Researcher: The target is an ABC transporter from Cyanobacteriota, possibly just one domain of it. The site spans a helix, a short loop and the strand that follows. Our binder is a nanobody, numbered sequentially along its chain and not by an antibody scheme.

Target sequence: MVKDSQVTITRIRMRIPKTLQREPVISTLVSEYGLRVTITAALLGVNGKEDGWFDLHLQGNQNQLDRGIHYLTSLNIEVWLEGESEGIV

Starting nanobody: DVQLQASGGGSVQAGGSLRLSCVASQNIFSFYFMGWYRQVPGSQRERVALITRVGTIYAGSVEGRFTISRDNAKNSIYLQMNNLKPEDSAVYYCRALRRGNYWGQGTQVTVSS

A model of the two together, with the target as the first chain:
């Protein structure tokens, strides 16, 4: 069981549907949910005709991560976790 | 490893109800979400309902008819399916997200017109 009262780094892969191309998804994770976000890989389609694929590191406390993941799934963004680790500054 | 067991599928007439259950082998409070997906042959699995630690999320096609719930003491989630339609016929899969994605075995739901 992973239990975190501290900052953690959660690695995710997400698929943003092309219908959300104008949604400020990543900036909202930072501005509204307080997450530190690092883009570790991205694959974007030409002329907005394909879904966007992103590998991200999300850094925050458990409440921030829970709210952020809920936000992503509420927009019908598919999320896959690759792993979690304690945050290191 | 997390093991998920889904049950509660069956055959009903249109307008009927079914309740699906999914039991996890671990404490479900540790999951970011659990939920239900469904698949008809030849199609991709589609999201039906998710429950996170902060709320619930439904596909538009089932909102108002289906209700997802969680019982942490029994390490289970449930999907109450009301007013079933023939287009709800599918294999329903339980999914959980923690350190990885975990899927249960499917349970067949068949709705006759």
């Amino acid at each position: 069981m992973v239990k975190d009262s501290q900052v953690t780094i959660t690695r995710i892969r997400m698929r943003i549907p092309k219908t959300l191309q104008r949604e400020p998804v990543i900036s909202t994770l930072v501005s509204e949910y307080g997450l530190r976000v690092t883009i570790t890989a991205a694959l974007l389609g030409v002329n907005g005709k394909e879904d966007g694929w992103f590998d991200l590191h999300l850094q925050g406390n458990q409440n921030q991560l829970d709210r952020g993941i809920h936000y992503l799934t509420s927009l019908n963004i598919e999320v896959w976790l690759e792993g979690e680790s304690e945050g290191i500054v | 490893d997390v093991q998920l067991q889904a049950s509660g599928g069956g055959s009903v007439q249109a307008g009927g109800s079914l309740r699906l259950s999914c039991v996890a082998s671990q404490n479900i409070f540790s999951f970011y979400f659990m939920g239900w997906y469904r698949q008809v042959p030849g199609s991709q699995r589609e999201r039906v309902a998710l429950i996170t630690r902060v709320g619930t999320i439904y596909a538009g096609s089932v909102e108002g008819r289906f209700t997802i719930s969680r019982d942490n003491a029994k390490n289970s989630i449930y999907l109450q399916m009301n007013n079933l339609k023939p287009e709800d016929s599918a294999v329903y899969y339980c999914r959980a997200l923690r350190r990885g994605n975990y899927w249960g075995q499917g349970t067949q739901v068949t709705v006759s017109s």

Modeller: Every structure and binding effect here is computed from a model of the interface, not measured. The nanobody's CDR2 loop lies along the target helix, from D66 to S74, while CDR3 meets target E78 to L81. Mutations always refer to the nanobody, and each variant is made from and compared with the incumbent, the best design so far.

Researcher: In CDR3, N101 rests against target W80. Is N101T predicted to be a poorer binder?

Modeller: No, an equivalent one. The threonine finds no stable partner, while binder V54 picks up target R67. The W80 contact seems dispensable.

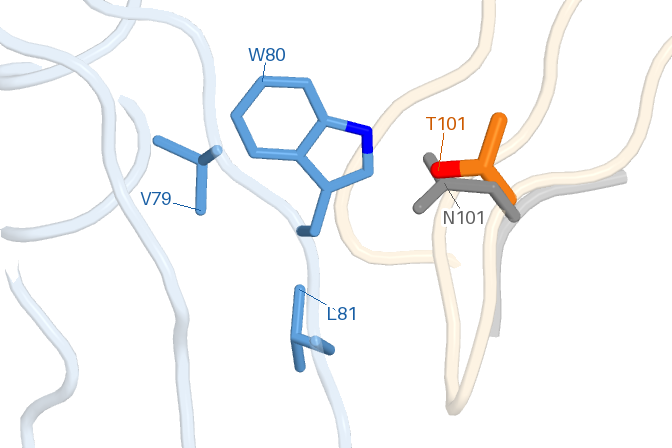
N101T near target V79, W80 and L81, with the old side chain gray, the new one orange and target residues blue. Throughout, dashed lines are the polar contacts of just the one model drawn; the text follows the consensus of the predictions, so the two can differ.

Researcher: Binder Y32, in CDR1, touches target L65, I69 and L81 and hydrogen-bonds to E84. In CDR2, L50 meets target T73 and R53 salt-bridges to D66. In CDR3, R95 pairs with target E78 and bonds to the V79 backbone. With Y32N+L50H+R53K+R95F, does predicted binding go down?

Modeller: Yes, it drops, and the nanobody has no reliable placement. Lost hydrophobic packing or the lost E78 pairing could be responsible, but the mutations can't be separated.

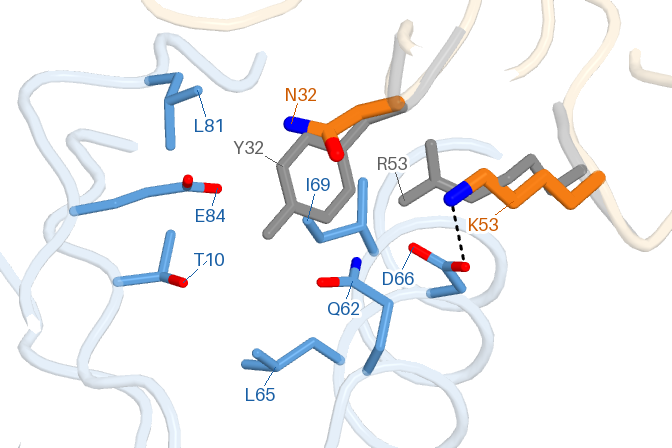
Y32N and R53K, with target L65, D66, I69, L81 and E84.

Researcher: G55 in CDR2 only grazes target H70. Would you tag G55F as better, worse or a tie?

Modeller: Worse, by prediction, with an uncertain pose. A large ring may not fit, or the loop may need a backbone shape that glycine adopts easily.

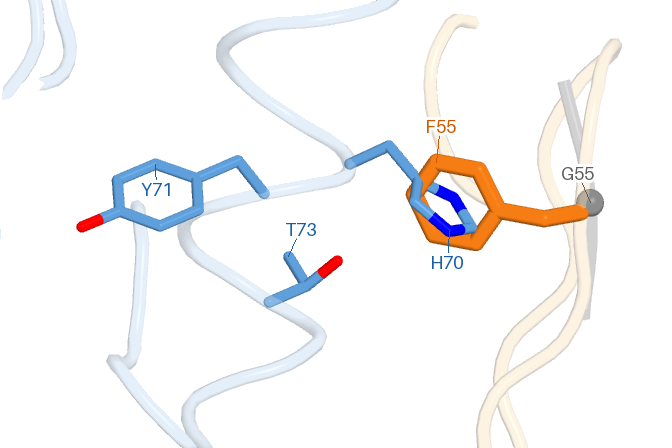
G55F laid onto the earlier design's pose, with target H70, Y71 and T73.

Researcher: F33 in CDR1 leans on target T73. Should we expect F33Y to improve the binder?

Modeller: No, expect no meaningful change. The pose is doubtful, though, so I can't say how the added hydroxyl is accommodated.

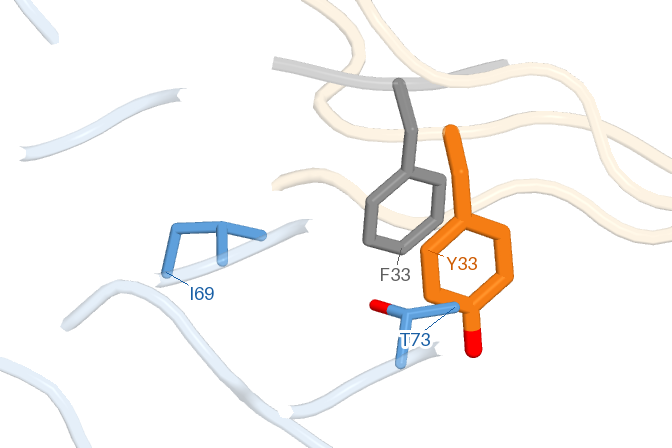
F33Y, with target I69 and T73.

Researcher: G100 in CDR3 just brushes target L81. Does G100E raise, lower or preserve binding?

Modeller: It is predicted to preserve it. The glutamate makes no lasting contact. Binder Y32 loses its hydrogen bond to target E84, which suggests that bond contributes little.

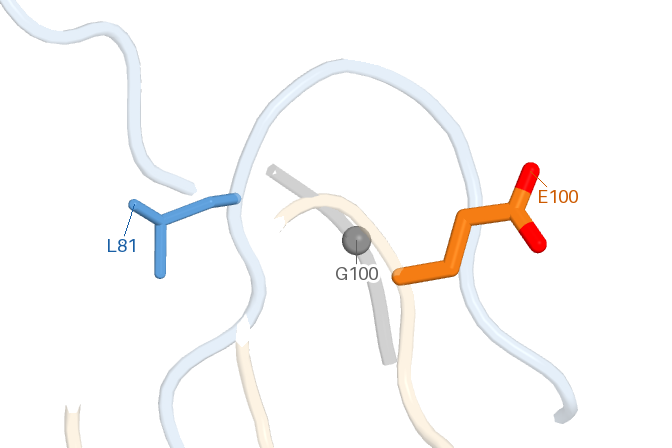
G100E, with target L81.

Researcher: Back to binder N101, which sits on target W80. What is the consequence of N101V?

Modeller: Essentially unaltered binding in the model. The pose shifts, the valine skims target E86, and both the binder Y32 bond to target E84 and the binder R95 salt bridge to target E78 disappear. The contacts don't explain why this costs nothing.

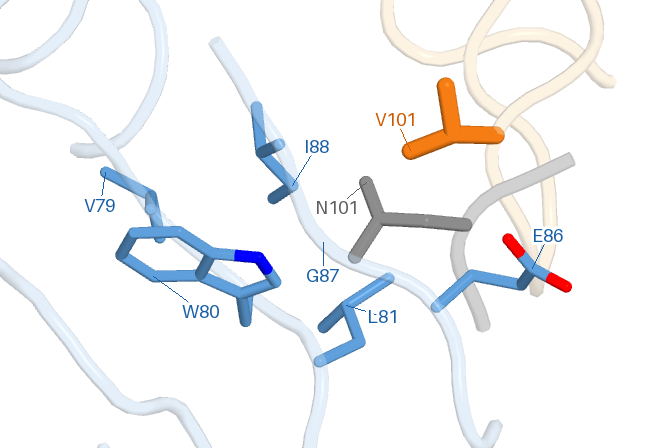
N101V, with target V79, W80, L81 and E86.

Researcher: R99 in CDR3 has only glancing contact with target L81 and G83. Does R99Q make a poorer binder?

Modeller: No, it is predicted to be equivalent. The glutamine lightly touches target L81 and E84, and framework R47 adds packing against target T73. A positive charge looks unnecessary at this peripheral position.

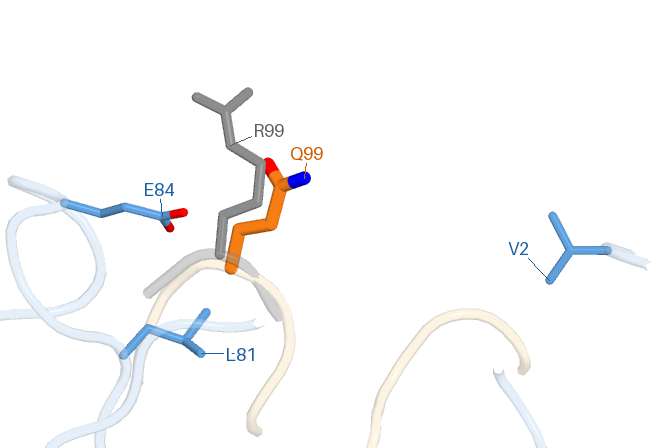
R99Q, with target V2, L81 and E84.

Researcher: Binder Y32 covers target L65, I69 and L81, and R53 pairs with target D66. T56 in CDR2 grazes target H70, and L97 in CDR3 rests on target L81. If I introduce Y32G+R53Q+T56A+L97G, does binding fall?

Modeller: Yes, it is predicted to drop, and no dependable pose emerges. Removing hydrophobic side chains along with a salt bridge plausibly leaves too little to hold, though no single mutation can be blamed.

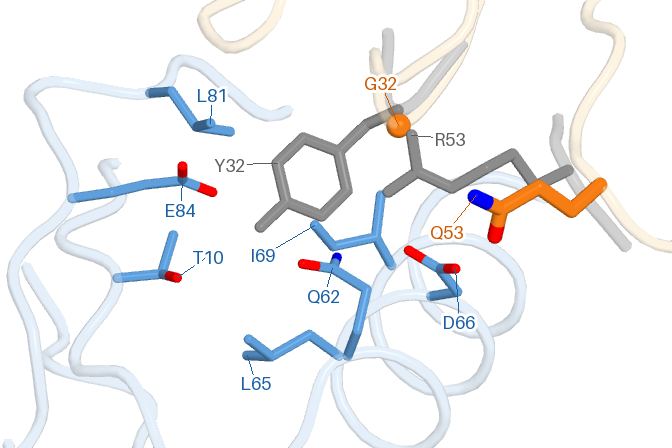
Y32G and R53Q laid onto the earlier design's pose, with target L65, D66, I69 and L81.

Researcher: Take binder Y32 alone, with its hydrophobic contacts and its bond to target E84. Is Y32F better, worse or a tie?

Modeller: A predicted tie. Phenylalanine keeps target I69 and L81 but gives up L65 and E84. Nonpolar packing seems to matter more than the hydroxyl.

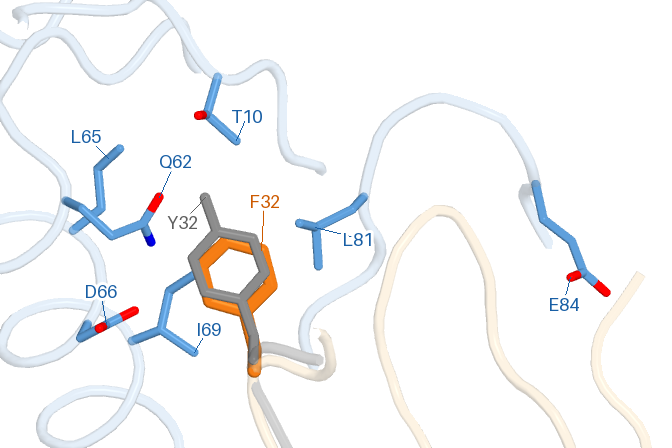
Y32F, with target L65, I69, L81 and E84.

Researcher: Should we expect an improvement from Y32E, replacing that same ring on target L65, I69 and L81?

Modeller: No, expect a decline. The placement is uncertain, but a carboxylate probably suits that greasy patch poorly, especially with target E84 nearby.

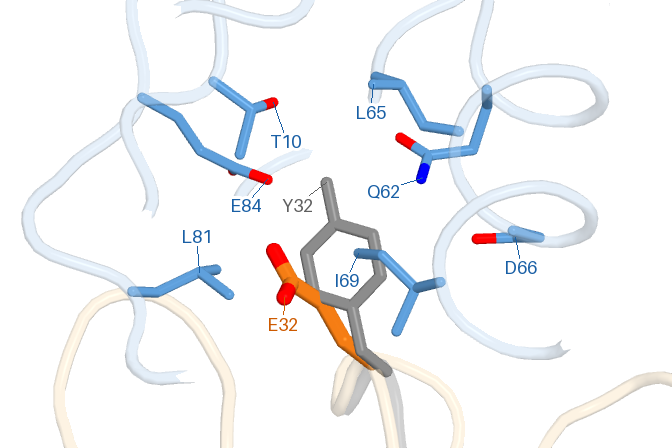
Y32E laid onto the earlier design's pose, with target L65, I69, L81 and E84.

Researcher: Return to binder G55, at the edge of target H70. Does G55I raise, lower or preserve binding?

Modeller: It lowers predicted binding and leaves the pose unresolved. Both a ring and a branched chain fare badly here, which suggests limited room or a need for glycine's flexibility.

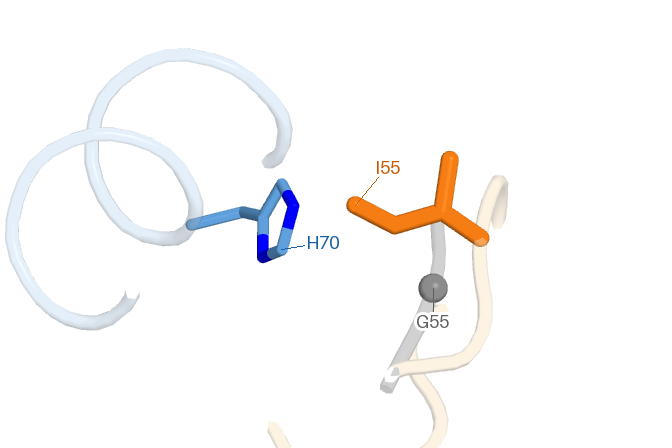
G55I, with target H70.

Researcher: T52 in CDR2 lies against target H70 and hydrogen-bonds to it. What does T52V do?

Modeller: It reduces predicted binding, with no trustworthy pose. Valine has nearly threonine's shape but lacks its hydroxyl, so that hydrogen bond probably matters.

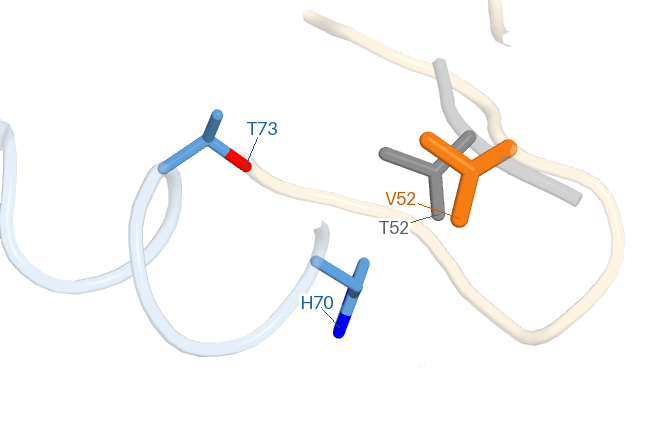
T52V, with target H70 and T73.

Researcher: Binder R53 packs against target D66 and forms a salt bridge with it. Is R53T a poorer binder?

Modeller: Yes, poorer by prediction, and the model can't settle on a placement. Threonine is short and neutral, so it presumably can't replace arginine's reach or charge.

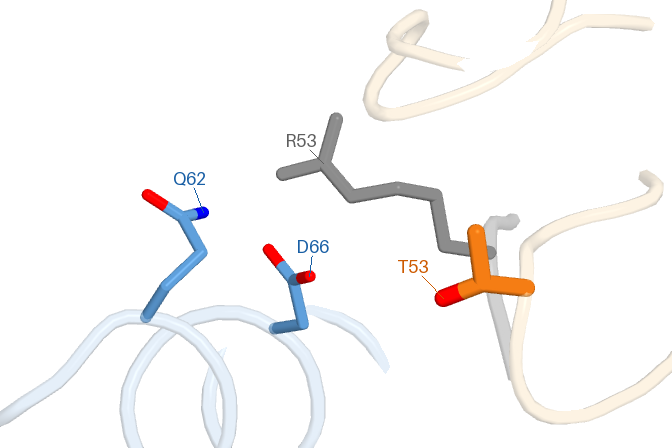
R53T, with target Q62 and D66.

Researcher: I57 in CDR2 contacts target H70, T73 and S74. With I57V, does binding go down?

Modeller: No, predicted binding goes up, and this becomes the incumbent. Valine keeps target T73 and S74 but releases H70. Binder Y37, R47 and V54 gain packing on target E78, T73 and D66, respectively. The smaller side chain may let the nanobody seat more closely.

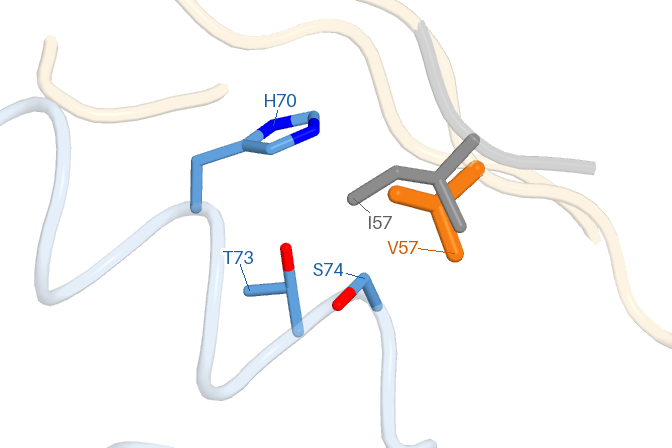
I57V, with target H70, T73 and S74.

Researcher: In this incumbent, binder Y32 meets target I69 and E84, G55 grazes target H70, and R95 holds target E78 and V79. Binder N101 touches target W80 and bonds to the L81 backbone. How would you tag Y32K+G55T+R95I+N101G?

Modeller: Far worse in the prediction, with no credible pose. It puts charge by the hydrophobic patch, replaces the CDR2 glycine and removes the partner of target E78. Any of these might contribute.

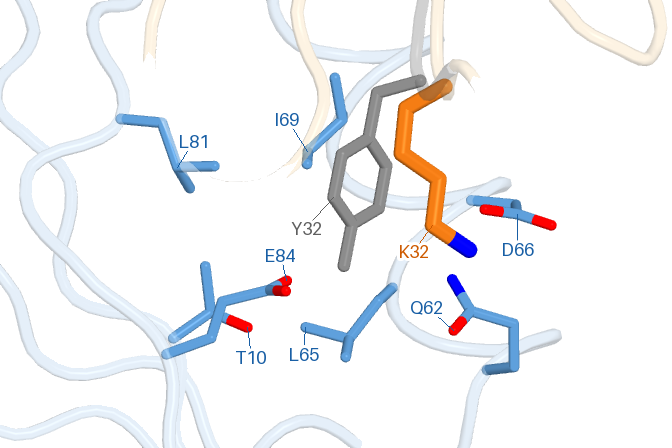
Y32K laid onto the earlier design's pose, with target L65, I69, L81 and E84.

Researcher: Binder Y32 and N101 have those same contacts. V54 in CDR2 sits on target D66, R67 and H70, and R99 skims target L81 and E84. Should we expect Y32L+V54I+R99N+N101D to improve things?

Modeller: Yes, an improvement is expected, and all four mutations enter the incumbent. Binder L32 packs against target L65, I54 keeps the valine's partners, and N99 brushes target L81. Binder D101 sits near the like-charged target E84, and L97 loses target W80. Better hydrophobic fit may outweigh those drawbacks, but no mutation earns the credit alone.

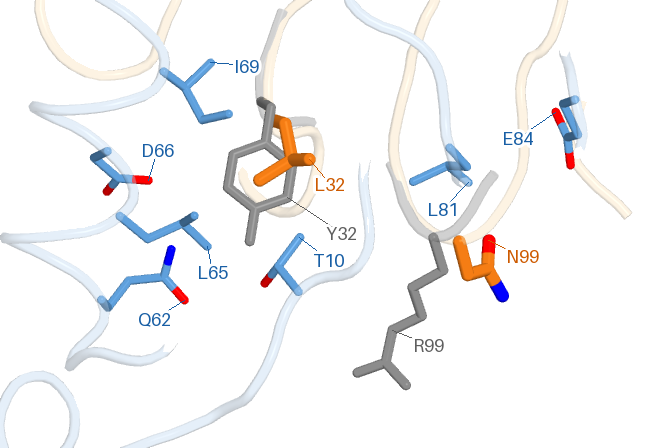
Y32L and R99N, with target L65, I69, L81 and E84.

Researcher: R98 in CDR3 hardly reaches target L81. Does R98G raise, lower or preserve binding?

Modeller: It raises predicted binding and is carried into the incumbent. The glycine is just as marginal a contact, but binder L32 now also reaches target I69. Shedding a bulky side chain may let the loops settle, though that is an inference.

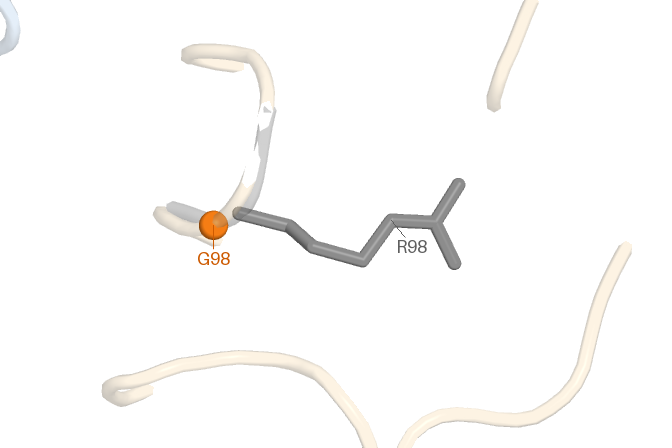
R98G, with no target residue close enough to be drawn.

Researcher: Binder L97 now lies across target V79, W80 and L81. What is the consequence of L97Y?

Modeller: Sharply reduced binding is predicted. The tyrosine only grazes target V79. Binder G98 gains a backbone hydrogen bond with target L81, but L32 loses target L65 and I69, and Y37 loses its hydrogen bond to target E78. The ring is probably too bulky and disturbs the neighboring contacts.

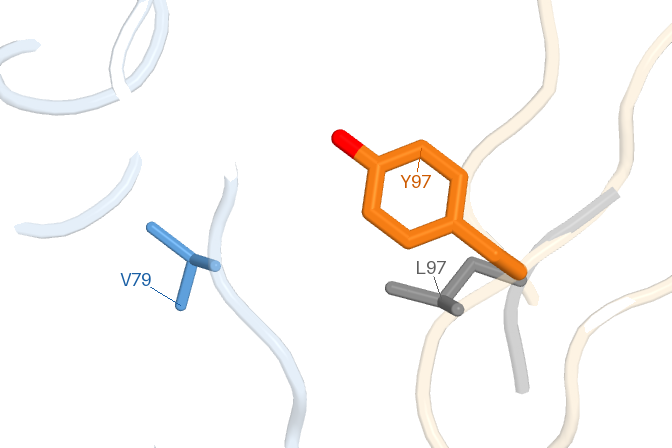
L97Y with the old binder laid onto the new pose, and target V79.

Researcher: Binder F33 rests on target I69 and T73, R53 pairs with target D66, and N99 and G100 brush target L81. Is F33Y+R53E+N99H+G100F a poorer binder?

Modeller: Yes, far poorer by prediction, with no reliable placement. Glutamate facing target D66 would turn attraction into repulsion, a plausible cause, although the other mutations may share the blame.

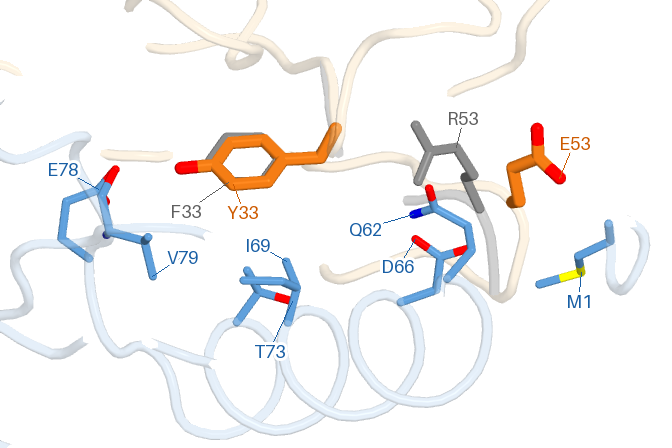
F33Y and R53E laid onto the earlier design's pose, with target D66, I69 and T73.

Researcher: Which design is best overall?

Modeller: The one carrying Y32L+V54I+I57V+R98G+R99N+N101D. It is predicted to bind far better than the starting nanobody, and its modelled interface is confident.

Final sequence: DVQLQASGGGSVQAGGSLRLSCVASQNIFSFLFMGWYRQVPGSQRERVALITRIGTVYAGSVEGRFTISRDNAKNSIYLQMNNLKPEDSAVYYCRALGNGDYWGQGTQVTVSS

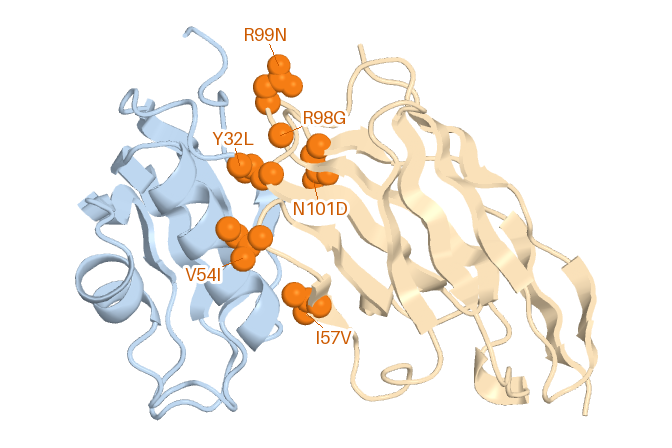
The final complex, with the target pale blue, the binder pale orange and the side chains that differ from the start as orange spheres.

Researcher: So what does this target want from a binder?

Modeller: The predictions favor well-fitted hydrophobic side chains flanked by specific polar partners. Along the helix, that means arginine at binder 53 for target D66, threonine at 52 for target H70, and a compact valine at 57 over target T73 and S74. Binder L32, F33, L50 and I54 complete the packing on that helix. Along the strand, leucine at binder 97 covers target V79 to L81, while binder Y37, R47 and R95 surround target E78, although none of those three is tested alone.

Glycine is favored at binder 55 and 98, and positions 99 to 101 appear fairly tolerant. The predictions argue against charge at binder 32, bulk at 55, tyrosine at 97, and losing the hydroxyl at 52 or the long, positive side chain at 53.